The starting design was an 89-residue, three-helix minibinder set against an AraC effector-binding domain-containing protein from Kosmotoga. All structures and binding outcomes described here came from computational prediction, and none was measured.

Target sequence: MEPKIVTKPAFKAVGMRYYGKNEKGEIPKLWGEFMNKVSAQGIDEHSLKECYGLMGIMDNEGNFEYIACIPAEKFDGIPENMVKREISQSRYLVFNHVGSLEALHDTFDYIYNKYLPKCEYEVRPNTYHFEFYDERFNDFKEDSEIDIYIPIK

Starting binder sequence: SRSLLILFLQGFIFLSWYIYEMKRSGNVTKKSRETAYDILSTQFVYYYKFLKEREKKKAIKFLKKKFKEYSDVFTEKDLEKTLEEARKQ

Computed backbone of the complex, before any changes:
Amino acid sequence: MEPKIVTKPAFKAVGMRYYGKNEKGEIPKLWGEFMNKVSAQGIDEHSLKECYGLMGIMDNEGNFEYIACIPAEKFDGIPENMVKREISQSRYLVFNHVGSLEALHDTFDYIYNKYLPKCEYEVRPNTYHFEFYDERFNDFKEDSEIDIYIPIK
Amino acid sequence: SRSLLILFLQGFIFLSWYIYEMKRSGNVTKKSRETAYDILSTQFVYYYKFLKEREKKKAIKFLKKKFKEYSDVFTEKDLEKTLEEARKQ
């Protein structure tokens, strides 16, 4: 698997924040709650062509920040119990995951334990890695696609 | 609706990321290895008690594969302790 290299302009996102270790399936629950709140705000289903799973900086105890979010311009202000994040312009390695949710851990294992340790690029410290969901996402069926963005210097 | 086995398998996404960060920072210590172990074992023990027998066999096979893949972080004793703890539930 060979990633693309992409320069992505700075962007702003609003969504729901989790901080912890995801030991009891908290992140899947976060996505469900987030989608319910988006719908309750009257946001059109078609405007959800870009969803982000922001993976924040992990602490020494294995806690990390995760934010299920969409572009900030979809909201008028910041809804109660949501947060805003501004992500600076960066270069990224972009890995395409095709297929099932069950196989997604193999994609992450490849990225973090095979590719990144041996690649020529330097991963940016102290910024978000993220999952990117667009219209190619098809509920993790065999042809479903998501991208994984790894920020590089 | 996703099965509990699939949720368990998904949980290892973030473990891969933790181990990468631990190694990249040069922070491969007794404490950081214990943290990685605690994350993996807590997830396995949490889900294991709710799985059907067929799913339990798949989960054990998966756990053994992960301990082998991360043998520079985990020990055979860690695997034995995790399985023992899960079976007590």

The binder's first helix formed the middle of the interface, with Ile13, Phe14 and Trp17 lying on a largely hydrophobic target surface that included Met55, Phe64, Tyr66, Phe108 and Tyr112. Its second helix ran along the target loop at Glu23 to Gly25, and its third met the target helix bearing His105 and Asp109.

## Variant 1: R24G+Y70K

Predicted binding was greatly reduced by R24G+Y70K. Binder Arg24 had only grazed target Pro125, whereas Tyr70, in a binder loop, had hydrogen-bonded to target Asp109 and Asn113. The variant could not be placed reliably on the target. Losing those bonds or loosening the first helix with glycine could each have contributed.

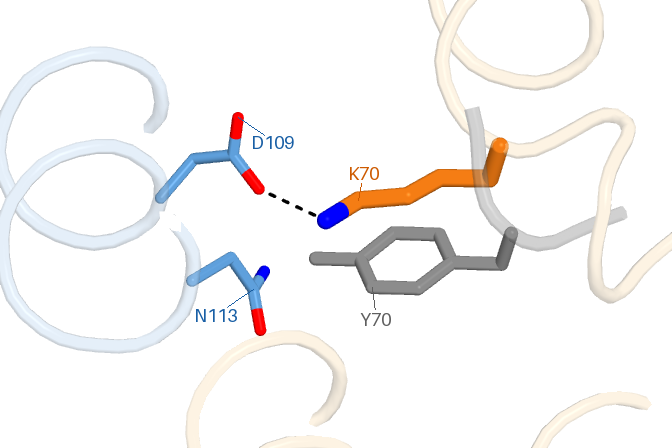
Y70K beside target Asp109 and Asn113, with the old side chain gray, the new one orange and target residues blue. Only one of the repeated predictions is pictured each time, with dashes for its possible hydrogen bonds; the text follows the consensus of the predictions, so the two can differ.

## Variant 2: W17L

The calculation disfavored W17L. On the first helix, tryptophan had spanned target Met55, Gly56, Met58, Phe64 and Tyr112. Leucine reached only Met58 and Tyr112, suggesting that it was too small for the site.

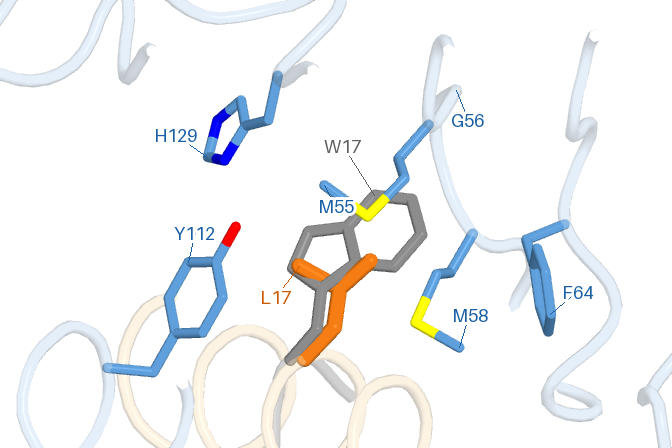
W17L among target Met55, Gly56, Met58, Phe64 and Tyr112.

## Variant 3: Y47K

Y47K, on the second helix, was expected to hurt. Tyrosine had hydrogen-bonded to the backbone of target Gly25, while lysine merely brushed Lys24 and Gly25. The bond from binder Ser16 to target Asp109 also disappeared. A flexible positive side chain may have been a poor neighbor for the target's lysine.

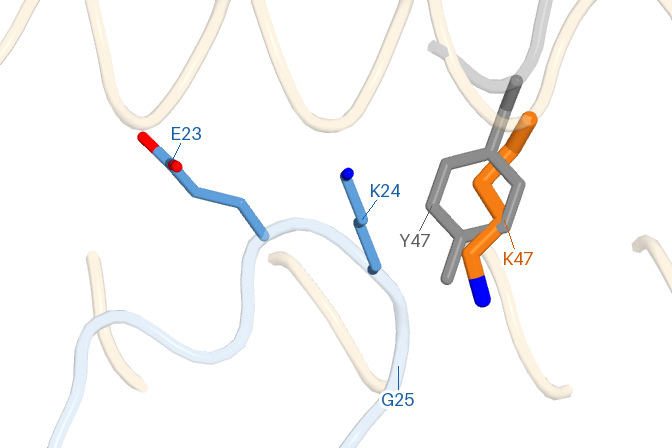
Y47K beside target Glu23, Lys24 and Gly25.

## Variant 4: W17R+Y70H

Predicted binding improved with W17R+Y70H, which replaced the starting design as the baseline. Binder Arg17 kept contact with target Met58 and Tyr112, reached His129, and hydrogen-bonded to the backbone of Met55 and Gly56. Arginine can lay its long stem along nonpolar groups while its tip donates bonds to backbone carbonyls, which may explain the fit.

Binder His70 retained the bond to target Asp109 and touched Asn113 without bonding to it. Elsewhere, binder Arg24 gained a bond to the backbone of target Val123. Neither replacement was tested alone, so the gain belonged to the pair.

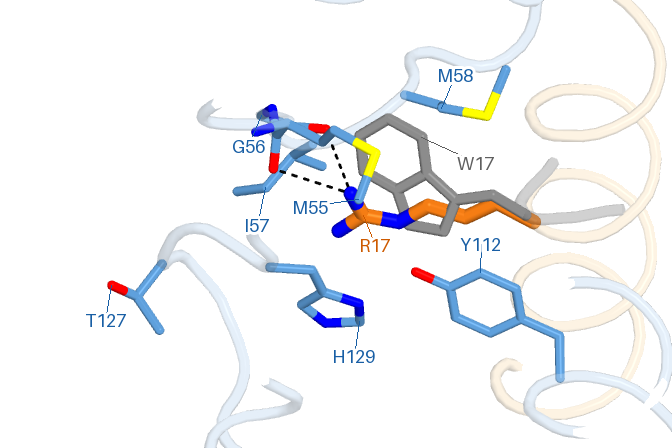
W17R among target Met55, Gly56, Met58, Tyr112 and His129.

## Variant 5: Y47F

Y47F was predicted to be helpful and was carried forward. Removing the hydroxyl ended the bond to target Gly25, and the ring rested against Lys24. Taken with Y47K, this suggested that a ring against the target lysine's hydrocarbon stem mattered more than the hydrogen bond.

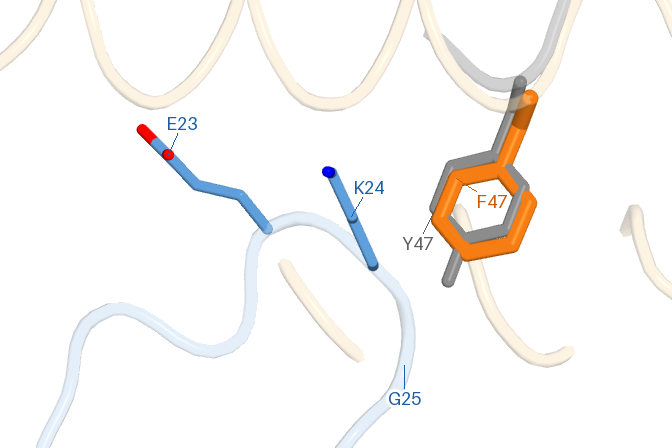
Y47F beside target Glu23, Lys24 and Gly25.

## Variant 6: E21Q+F47V

E21Q+F47V reduced predicted binding. On the first helix, Gln21 traded glutamate's contact with target Ile57 for contact and a backbone bond with Met58. Binder Val47 lost touch with target Lys24, and a salt bridge from binder Arg2 to target Asp139 also went. Removing the ring was a plausible cause, although its effect was not isolated.

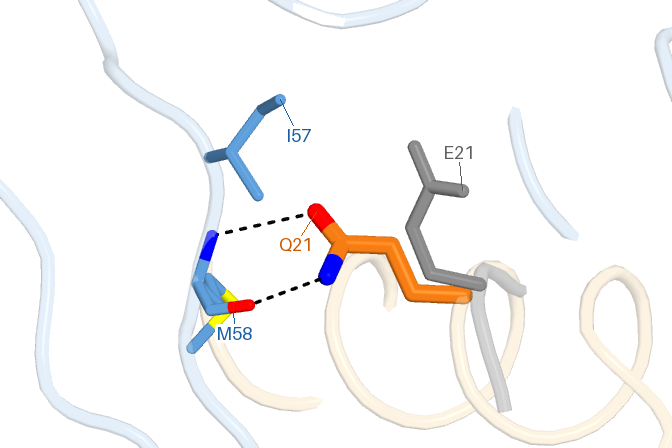
E21Q next to target Ile57 and Met58.

## Variant 7: R17W+H70N

R17W+H70N was disfavored by the calculation. Tryptophan recovered its original contacts but gave up arginine's bonds to target His129 and the backbone of Met55 and Thr127. Binder Asn70 made no lasting contact, where histidine had bonded to target Asp109. Either loss could have mattered.

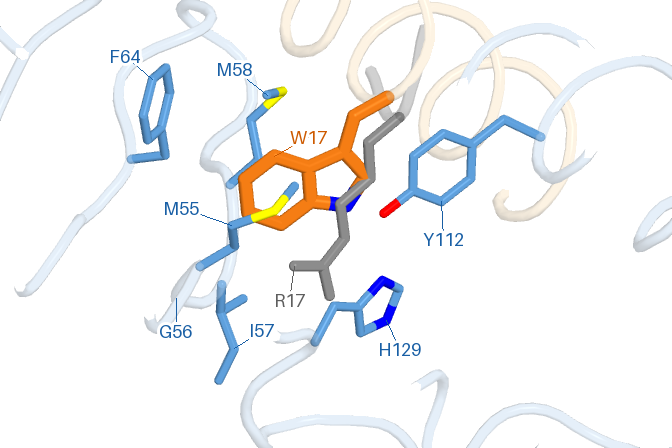
R17W among target Met55, Gly56, Met58, Phe64, Tyr112 and His129.

## Variant 8: Q10Y+S32T

The calculation favored Q10Y+S32T, and both replacements entered the baseline. On the first helix, Gln10 had only skimmed target Pro28 and Leu101. Tyrosine settled against target Ile27, Pro28, Leu104 and Glu131 and hydrogen-bonded to Tyr66 and Glu131, apparently suiting a site with both nonpolar walls and polar partners.

On the second helix, Thr32 lightly touched target Asn60, where serine had made no lasting contact. The contacts pointed toward the tyrosine, but this variant alone could not divide the credit.

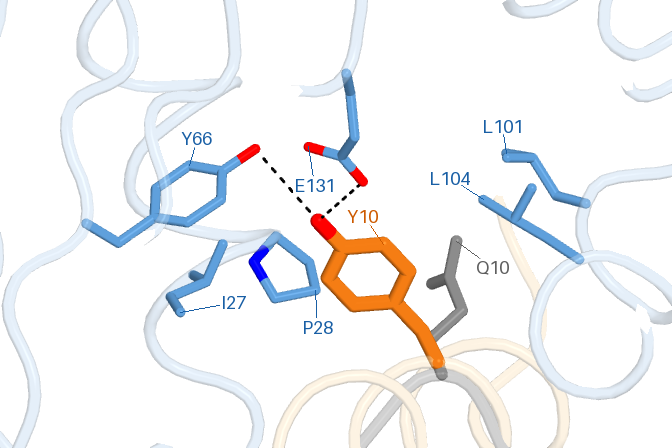
Q10Y among target Ile27, Pro28, Tyr66, Leu104 and Glu131.

## Variant 9: Y10E

Y10E was predicted to be harmful. Glutamate lost the ring's packing and hydrogen bonds, keeping only faint contact with target Pro28 and Leu101. Its charge may also have been unwelcome near target Glu131. Because binder Thr32 remained, this result supported a contribution from Tyr10 itself.

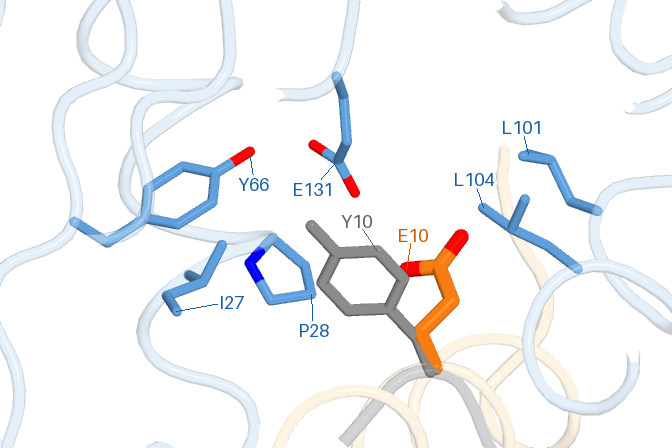
Y10E among target Pro28, Tyr66, Leu101 and Glu131.

## Variant 10: F62W

Predicted binding was essentially unchanged by F62W, and the baseline kept Phe62. On the third helix, tryptophan preserved the contact with target His105 and added a hydrogen bond to it. Meanwhile, binder Gln43 lost its bond to the backbone of target Asn22, so gains and losses may have cancelled.

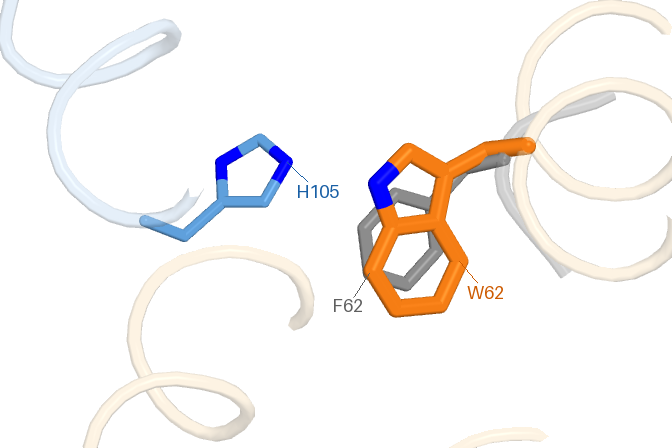
F62W next to target His105.

## Variant 11: R17L+E21F

R17L+E21F was expected to hurt considerably. Leucine made nonpolar contacts with target Met55, Met58, Phe108 and Tyr112, but could not replace arginine's bonds to His129 and the backbone of Met55, Gly56 and Thr127. Binder position 21 had only marginal contact before and after. The lost bonds offered the likeliest explanation, though phenylalanine may have added to the cost.

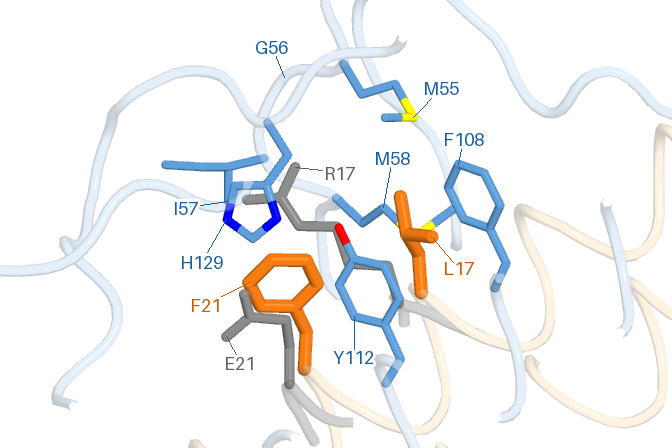
R17L+E21F near target Met55, Ile57, Met58, Phe108, Tyr112 and His129.

## Variant 12: Q43R+E69K

The calculation strongly disfavored Q43R+E69K. On the second helix, Arg43 kept glutamine's backbone bond to target Asn22 and added one to Lys21. On the third, Lys69 turned a like-charge pairing with target Asp109 into a salt bridge.

These local contacts did not explain the result. Losses elsewhere, including the salt bridge from binder Lys31 to target Glu61, may have reflected a wider disturbance.

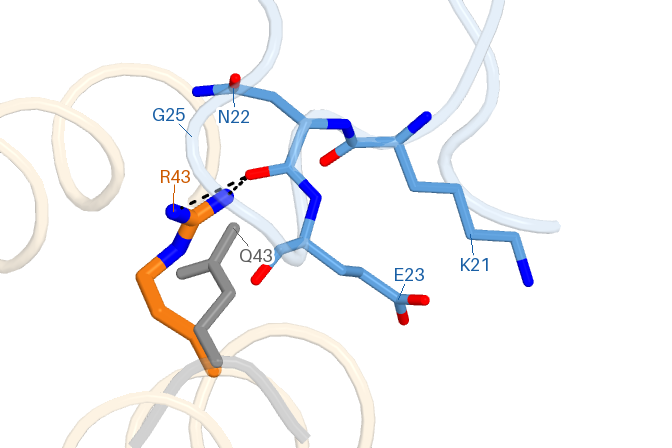
Q43R beside target Lys21, Asn22 and Glu23.

## Variant 13: Y18L+F47W

With Y18L+F47W, predicted binding fell sharply. On the first helix, Leu18 kept tyrosine's contact with target Met58 and added Gly62, while binder Trp47 held target Lys24 but lost Gly25. Farther away, binder Tyr10 lost its bond to target Tyr66 and its packing against Glu131. The altered side-chain sizes may have shifted how the binder sat.

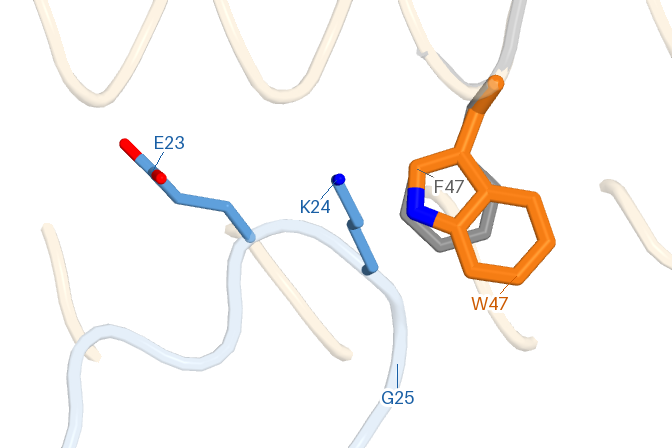
F47W beside target Glu23, Lys24 and Gly25.

## Variant 14: I39E+Y46I

I39E+Y46I was predicted to be very harmful. On the second helix, Ile39 had rested against target Gly62 and Tyr46 against target Lys24. No dependable arrangement of the complex emerged afterward. Placing a charge at a nonpolar contact and removing a ring were both possible causes.

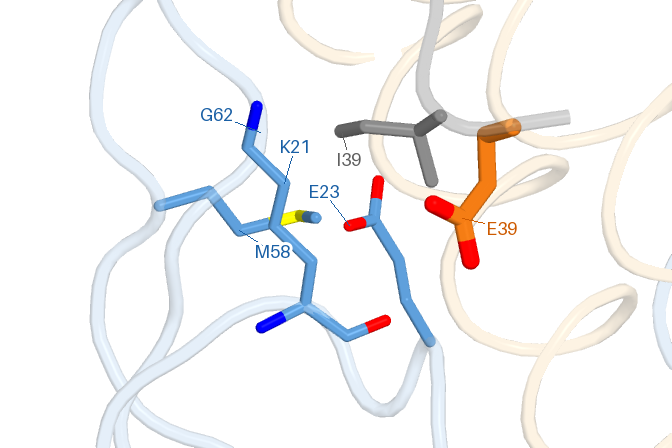
I39E near target Lys21, Glu23, Met58 and Gly62.

## Variant 15: I13W+R17Y

I13W+R17Y was heavily disfavored by the calculation. Binder Ile13 had touched target Leu104, His105 and Phe108, whereas tryptophan reached a broader patch including Met55, Tyr66 and Glu131 and bonded to Tyr112. Binder Tyr17 stayed against target Tyr112 and His129 but made none of arginine's hydrogen bonds. The added bulk apparently failed to make up for them, or itself disturbed the fit.

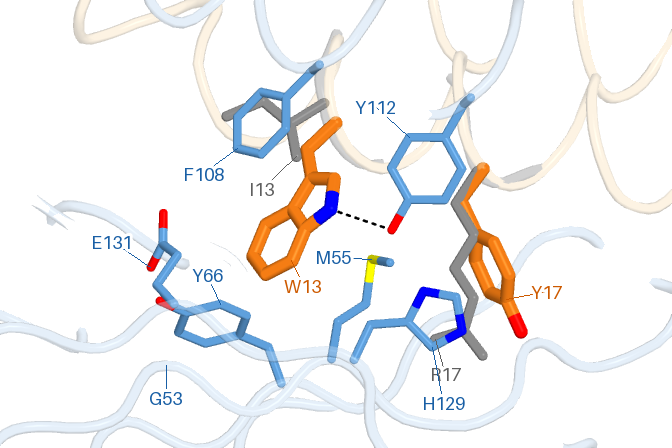
I13W+R17Y among target Met55, Tyr66, Phe108, Tyr112, His129 and Glu131.

## Variant 16: L9V

L9V was predicted to be harmless, but brought no clear gain and was not kept. Like leucine, valine lay against target Glu102 and His105 from the first helix, which may explain the tolerance. Binder Tyr10 lost its bond to target Tyr66 while binder Lys66 gained one to target His105, so losing that tyrosine bond was not always costly.

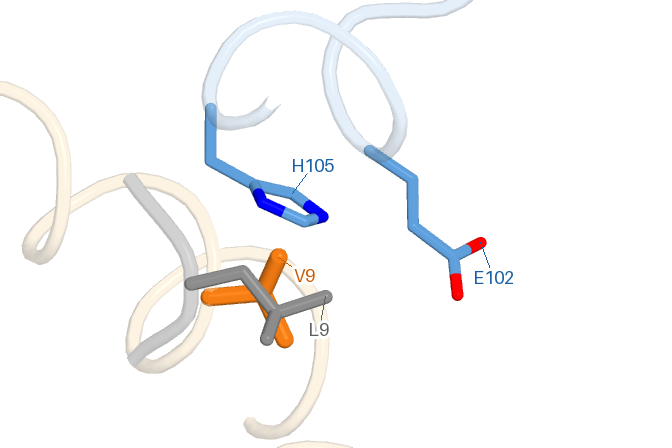
L9V beside target Glu102 and His105.

## The final design and what the target wants

The best design was variant 8, carrying Q10Y+W17R+S32T+Y47F+Y70H relative to the start. Its predicted binding was greatly improved, and its interface was modelled with confidence.

Final binder sequence: SRSLLILFLYGFIFLSRYIYEMKRSGNVTKKTRETAYDILSTQFVYFYKFLKEREKKKAIKFLKKKFKEHSDVFTEKDLEKTLEEARKQ

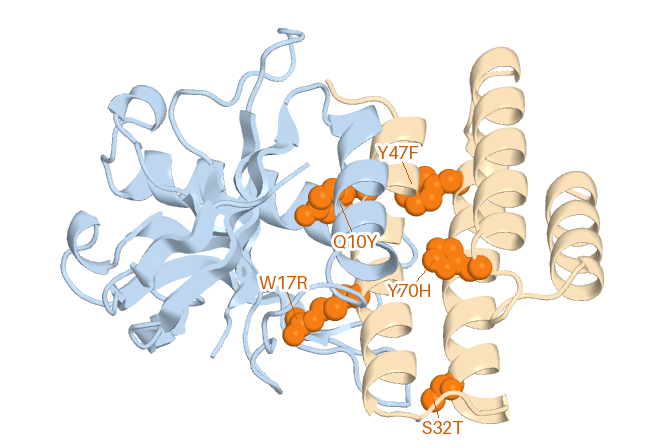
The whole final complex, with the target pale blue, the binder pale orange and side chains that differ from the start as orange spheres.

The predictions favored a first helix that combined hydrophobic packing with well-placed hydrogen bonds. At binder position 10, that meant a tyrosine reaching target Tyr66 and Glu131. At position 17, the favored designs had an arginine bonding to the target backbone at Met55, Gly56 and Thr127, alongside His70 from the binder loop bonding to target Asp109. Binder Ile13 and Phe14 supplied the nonpolar center, although Phe14 was never varied.

On the second helix, the calculation preferred phenylalanine at position 47, which joined Tyr46 against target Lys24. Binder positions 9 and 62 tolerated the conservative replacements tried.

The predictions argued against a charge at binder position 10 or 47, and against leucine or an aromatic ring in place of Arg17. They also disfavored Gly24, Glu39 and Trp13, though only in paired replacements. An added salt bridge or a broader contact patch did not ensure better predicted binding when contacts elsewhere were lost.